# Nanobody edits against a bacterial helix-turn-helix regulator

The target, a bacterial helix-turn-helix transcriptional regulator: MNFSYPVINLEKTGQKIKKLREAKNLSVRDLQEILGFESPQAIYKWQWGESLPTLDNLVILAKIFECKIEDILVISEL

The starting nanobody (both chains numbered sequentially): QVQLVETGGGLVQAGGSLRLSCAASGNITLILRMGWFRQAPGKQRELVAAINFKDKERYADSVKGRFTISRDNTKGSVYLQMNSLKPEDTAVYYCAALILIRGEPVETYWGRGTQVTVSS

This is the structural model for those sequences.
């Protein structure tokens, strides 16, 4: 019996974050300043698929992007 | 329609203080960032101070320690307390806000500006 495990696809989630940001007419610097980050590095890492936003940041992103957290995350099954 | 209305500008002697206020009104879903820019004659508009919806403050180096930004989240208002004013602070001060309106791209809105003149 094969049982699939849901996993977050970091690369596709990062691409989705970039796409949602651009649809809202936000630069990386805009989003950096909205989130209160000292540098844009975390946002670039998300978009490159090197890390995920924290849950707190996902809540904020969902509010800004006017979508659900589930719409930001790209889930794959193994 | 979004409007930003500044108040509190004027003439003050060097070493004095002024308090600027800006109120945002209209069909606003969320104010993501609000703050103040200034422009002196012959110079580029520059950021003075900003505050985001998480209350993170940012200041230009030239005003750190002298100016304080704050907001009233119940009124959609931002304030700039300007202490120890210098003649080089003379400029038109603009309120600016990064605003989300439901279903629209985020946009920056600007006030009409208020003159601050610091005499020596």
């Amino acid at each position: 019996m094969n049982f699939s495990y849901p996993v977050i696809n970091l690369e596709k989630t990062g691409q989705k974050i970039k796409k949602l940001r651009e649809a809202k007419n936000l630069s990386v610097r805009d989003l950096q300043e909205i989130l209160g980050f000292e540098s844009p590095q975390a946002i670039y890492k998300w978009q490159w698929g090197e890390s995920l936003p924290t849950l707190d940041n996902l809540v904020i992103l969902a509010k800004i992007f006017e979508c659900k957290i589930e719409d930001i995350l790209v889930i794959s099954e193994l | 329609q979004v409007q930003l209305v500044e108040t509190g500008g004027g003439l003050v002697q060097a070493g004095g203080s002024l308090r600027l206020s800006c109120a945002a009104s209209g069909n606003i879903t969320l104010i993501l960032r609000m703050g103040w820019f200034r422009q002196a004659p012959g110079k580029q508009r520059e950021l003075v101070a900003a505050i985001n919806f998480k209350d993170k403050e940012r200041y230009a180096d030239s005003v750190k320690g002298r100016f304080t930004i704050s907001r009233d989240n119940t009124k959609g208002s931002v304030y700039l307390q300007m202490n120890s004013l210098k003649p080089e602070d003379t400029a038109v001060y603009y309120c600016a806000a990064l605003i989300l309106i439901r279903g629209e791209p985020v946009e920056t809105y600007w006030g009409r500006g208020t003159q601050v003149t610091v005499s020596s």

All structures and binding effects here are model predictions, so experiments might show something different.

## CDR1 and CDR2 around target E33 and I34

The first variant was R33->D in CDR1, where the binder's arginine lay against target E33 and formed a salt bridge with it. Predicted affinity after the edit was greatly reduced. The complex could not be modelled reliably, probably because an attractive charge pair had become two acids facing each other.

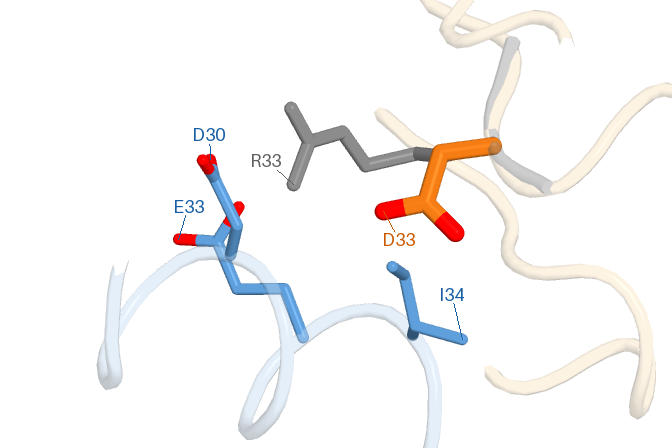
R33->D overlaid on the earlier design's pose near target D30, E33 and I34, with the old side chain gray, the new one orange and target residues blue. Only one of the repeated predictions is pictured each time, with dashes for its possible hydrogen bonds; only those that persist from model to model count as bonds in the text.

Next came N52->Q/P105->T. Binder N52, in CDR2, hydrogen-bonded to the backbone of target E33 and I34, while P105 in CDR3 rested on target K24. For this pair, computed binding was much lower, with no dependable placement. Glutamine may be too long for those backbone bonds, though losing the rigid proline could also have mattered.

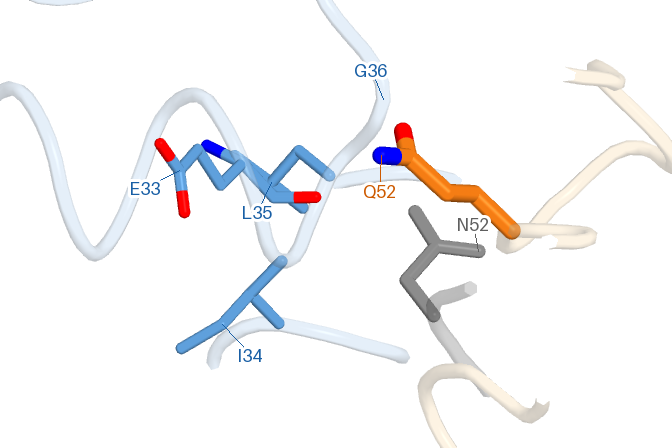
N52->Q beside target E33, I34, L35 and G36.

L32->W/K56->L/P105->V changed all three loops. Binder L32 sat against target I34 and I64, K56 touched target G36 and paired with E38, and P105 met target K24. Compared with the working design, this produced far looser predicted binding and an uncertain complex. Crowding by tryptophan and the loss of lysine's charge were both plausible causes.

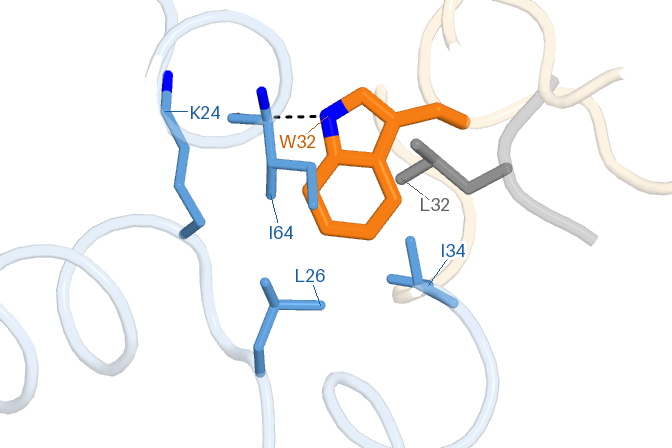
L32->W with target K24, L26, I34 and I64.

R33->L/N52->V/R58->H replaced both binder arginines that bridged to target E33, along with the asparagine that bonded to the neighboring backbone. Adding these edits was expected to make binding much weaker. No convincing arrangement emerged, perhaps because so much polar recognition of one patch disappeared at once.

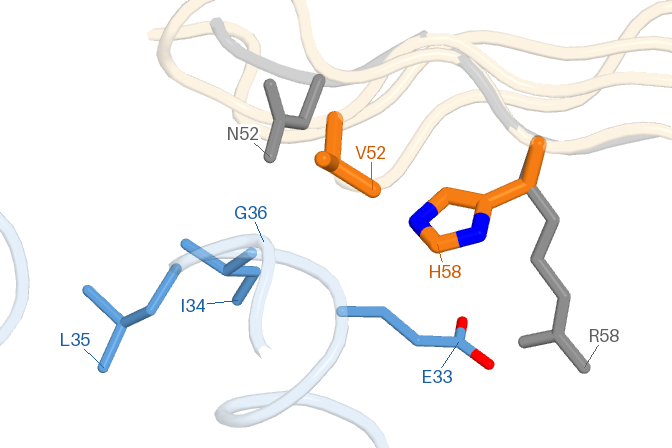
N52->V and R58->H overlaid on the earlier design's pose, with target E33, I34, L35 and G36.

F53->H altered a single CDR2 residue, whose ring lay on target I34 and I60. The histidine binder was a far weaker predicted hit than the working design and could not be placed with confidence. Histidine kept a ring but added polar nitrogens, which probably suited these two hydrocarbon side chains poorly.

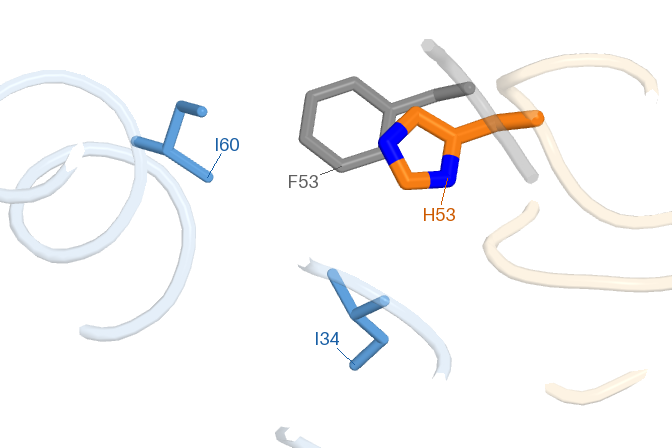
F53->H next to target I34 and I60.

## CDR3 and the contacts along target K24, K63 and E66

I101->V/V106->I/E107->D made three conservative changes in CDR3. Binder I101 grazed target E66, and E107 grazed target N25. V106 hydrogen-bonded through its backbone to target K24 and N25 and leaned on L26. Predicted binding moved downward, and the docking became uncertain. V106 had the most contact to lose, but nothing singled it out as the cause.

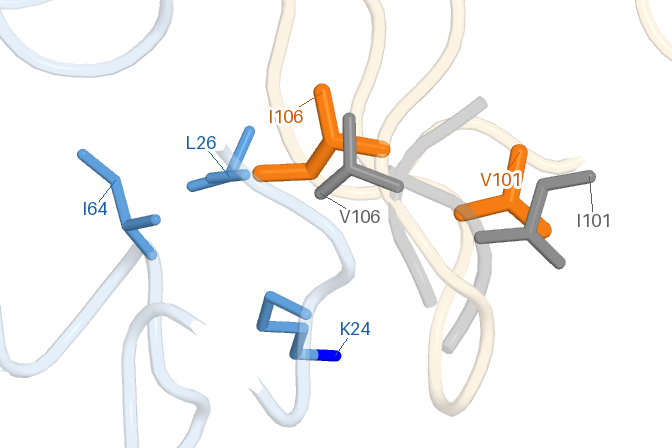
V106->I and I101->V with target K24, L26 and I64.

In L30->V/N52->S/R102->L, the outgoing binder residues were a leucine against target K63, the backbone-bonding asparagine, and an arginine that only brushed target E66. Modelled affinity was reduced, with no trustworthy structure to inspect. Serine may have been too short to replace asparagine, although either other edit could have contributed.

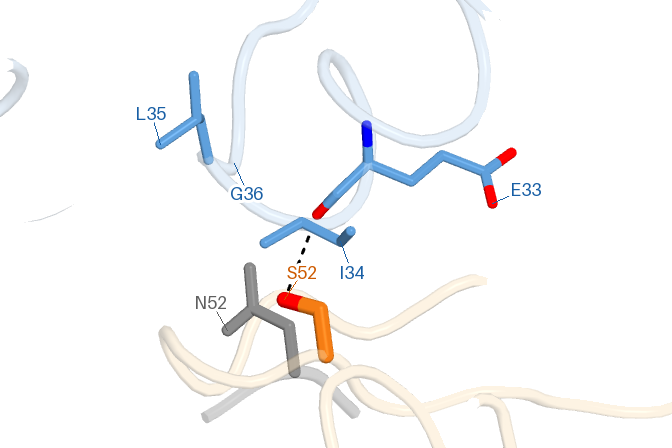
N52->S beside target E33, I34, L35 and G36.

N52->V/L100->N combined that CDR2 position with a CDR3 leucine lying against target K24 and E66. For this variant, predicted binding was lower, and its placement was unresolved. Valine's side chain cannot hydrogen-bond, and asparagine would likely cover the hydrocarbon stems of the target's lysine and glutamate less well than leucine.

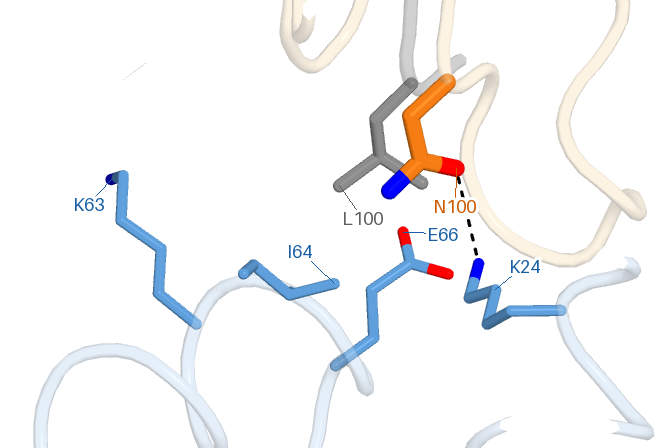
L100->N among target K24, K63, I64 and E66.

L30->F/L32->A/E104->K changed the binder leucines on target K63 and on I34 and I64, plus a glutamate whose backbone bonded to target K24. Against the working design, it produced much looser computed binding and no reliable complex. Alanine may have left a gap, or the new lysine may have been repelled by target K24.

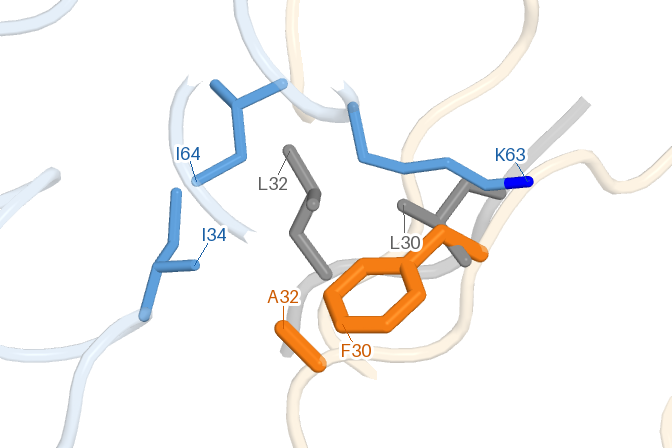
L32->A and L30->F with target I34, K63 and I64.

## CDR2 near target I60, with partners in the other loops

R33->N/K54->R/E104->S replaced the binder arginine paired with target E33, a CDR2 lysine resting on target I60, and the glutamate backbone-bonded to target K24. Adding these edits was predicted to make binding tighter, and the variant became the working design.

Binder R54 kept the I60 contact and also lay along target L35, bonded to its backbone, formed a salt bridge with D56 and hydrogen-bonded to N57. Arginine's broad, charged tip suits such a cluster of acceptors, making it the likeliest contributor, though it was never tested alone. Binder S104 kept the backbone bond, while N33 traded the salt bridge for contact with target I34. Elsewhere, binder F53 lost target I34, and V106 lost its bond to target N25.

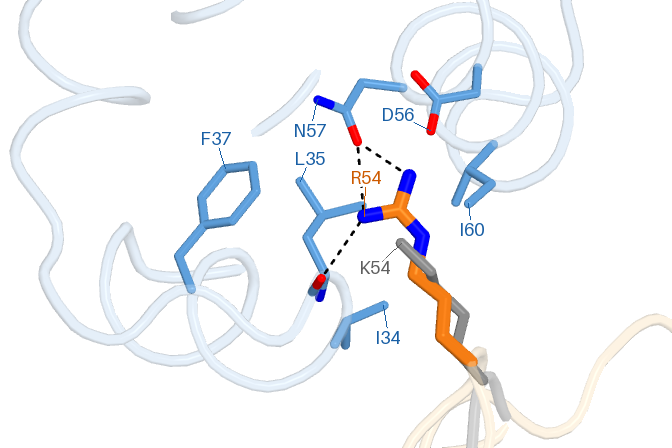
K54->R with target I34, L35, F37, D56, N57 and I60.

F53->I followed, replacing a binder ring that now rested only on target I60. The isoleucine binder was a stronger predicted hit than the working design, so the edit was carried forward. I53 contacted target I34 instead. Taken with the histidine result, this suggested that the site favored a nonpolar side chain and did not need a ring.

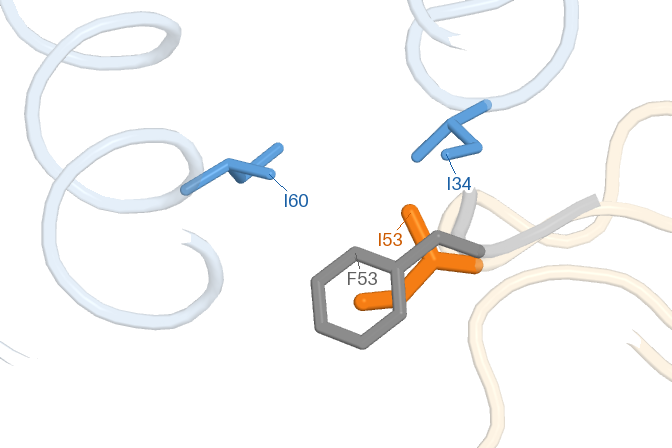
F53->I next to target I34 and I60.

R102->L was then tried alone, at the CDR3 position that just skimmed target E66. Predicted binding went sharply downward, and the model no longer settled on a complex. Such a faint contact did not explain the drop. Longer-range charge attraction or an effect on loop shape may have been involved.

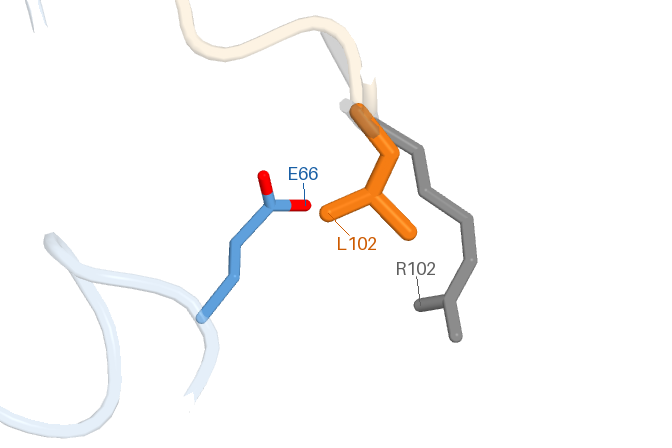
R102->L overlaid on the earlier design's pose near target E66.

L32->Y/N52->G/R54->V changed the binder leucine on target I34 and I64, the asparagine bonded to target E33 and I34, and the arginine engaging target L35, D56, N57 and I60. Computed affinity was greatly reduced, leaving no credible docking. Glycine and valine could not supply the side-chain hydrogen bonds, and tyrosine may have been too bulky.

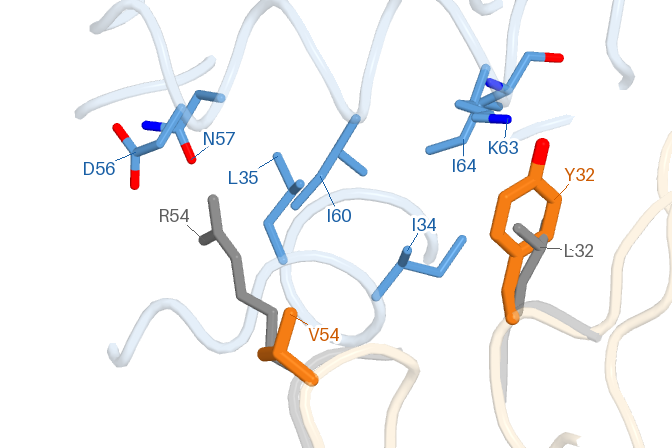
R54->V and L32->Y overlaid on the earlier design's pose, with target I34, L35, D56, N57, I60, K63 and I64.

R54->Q/R102->Y exchanged two binder arginines, one bridging to target D56 and one at the fringe of target E66. For this pair, predicted binding was far lower, and the geometry was uncertain. Glutamine can hydrogen-bond but lacks arginine's reach and charge. Since an edit at 102 had been costly alone, position 54 could not take all the blame.

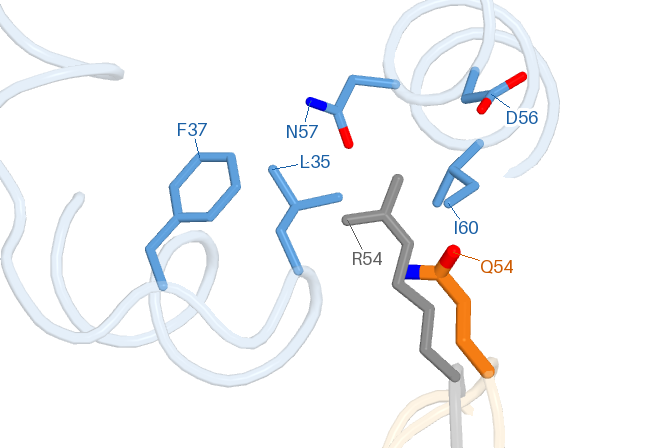
R54->Q with target L35, F37, D56, N57 and I60.

## Target E33, K24 and their surroundings

N33->R/E107->N restored the original CDR1 arginine and neutralized a CDR3 glutamate. Binder N33 by then hardly reached target E33, and E107 had no consistent partner. Compared with the working design, the pair produced tighter predicted binding, and both edits were kept. R33 again lay against target E33 and formed the salt bridge, while N107 only brushed target N25. The recovered charge pair was the likelier explanation, though removing an acid may also have helped.

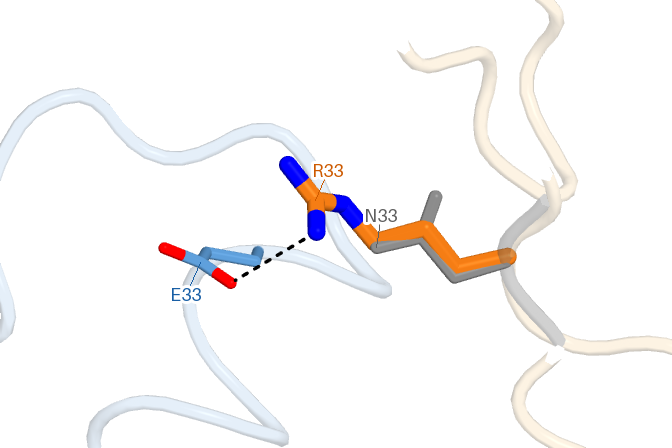
N33->R beside target E33.

L98->V/G103->Q/V106->A stayed within CDR3. Binder L98 touched target I34, G103 bonded through its backbone to target E66, and V106 bonded to the target K24 backbone while resting on L26. Adding these edits was expected to make binding weaker.

A106 kept valine's contacts, and Q103 kept its bond while adding contact with target E66, but the shorter V98 no longer held target I34. In CDR2, I53 gained target I60, while R54 lost its packing against target L35 and its salt bridge to D56. Those losses probably outweighed the gains.

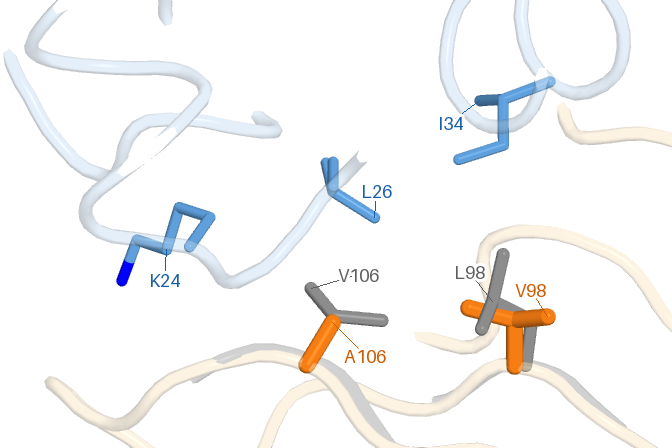
V106->A and L98->V with target K24, L26 and I34.

R54->T/R58->K/P105->I replaced the binder arginine spanning target L35, D56, N57 and I60, the arginine paired with target E33 near the like-charged R29, and the proline on target K24. This binder was a much weaker predicted hit than the working design. K58 preserved arginine's interactions, and I105 touched both target K24 and N25. T54, however, only grazed target L35 and I60 and made none of the polar bonds, which pointed to position 54 as the likely cause.

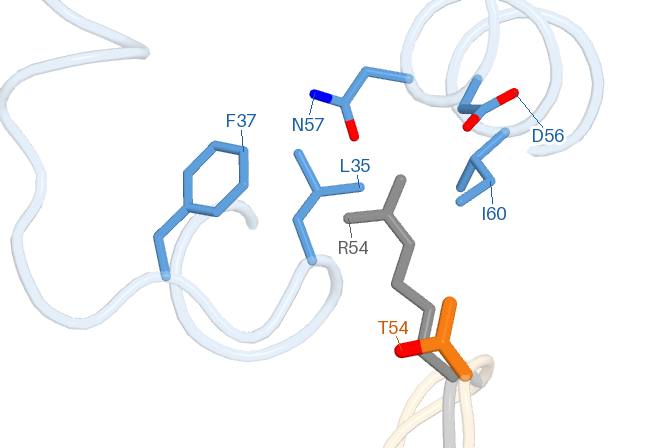
R54->T with target L35, F37, D56, N57 and I60.

L100->V/V106->L shortened the binder residue lying across target K24, I64 and E66 and lengthened the one on target K24 and L26. The predicted direction for binding was steeply downward, with no dependable complex. Valine may have underfilled one site, or leucine may have pushed the loop off its backbone bond.

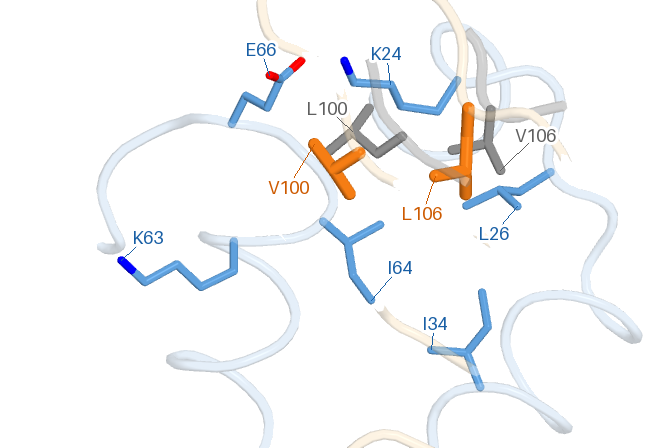
L100->V and V106->L with target K24, L26, I34, K63, I64 and E66.

## What this target wants from a binder

The best design carried F53->I/K54->R/E104->S/E107->N relative to the start. Its predicted binding was far better, although its modelled interface was only moderately confident.

Final sequence: QVQLVETGGGLVQAGGSLRLSCAASGNITLILRMGWFRQAPGKQRELVAAINIRDKERYADSVKGRFTISRDNTKGSVYLQMNSLKPEDTAVYYCAALILIRGSPVNTYWGRGTQVTVSS

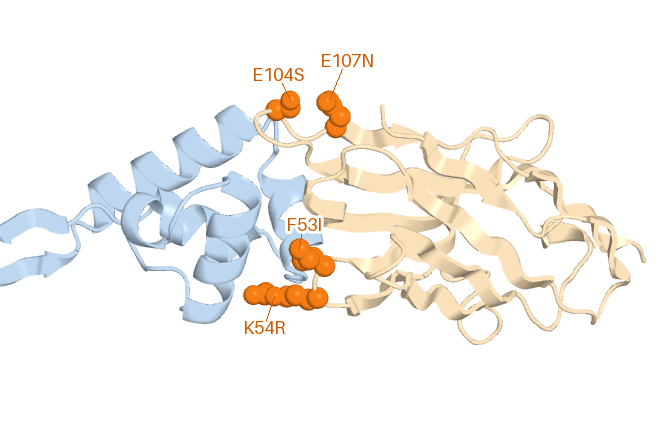
The final complex, with the target pale blue, the binder pale orange and side chains that differ from the start as orange spheres.

The predictions favored nonpolar side chains of moderate size around target I34 and I64, supplied by binder L32, I53, L98 and L100. Around these, they favored positive charge at binder 33 and 58 for target E33, arginine at 54 for target L35, D56 and N57, and asparagine at 52 for the target's exposed backbone. CDR3 held target K24 and E66 partly through backbone bonds from G103, S104 and V106, so preserving its shape probably matters too.

The clearest things to avoid, each tested alone, were aspartate at binder 33, histidine at 53 and leucine in place of R102, despite that arginine's faint contact. Replacing N52, shortening R54 and resizing L32, L98, L100 or V106 were also disfavored, but only in combined variants, so those warnings are less certain.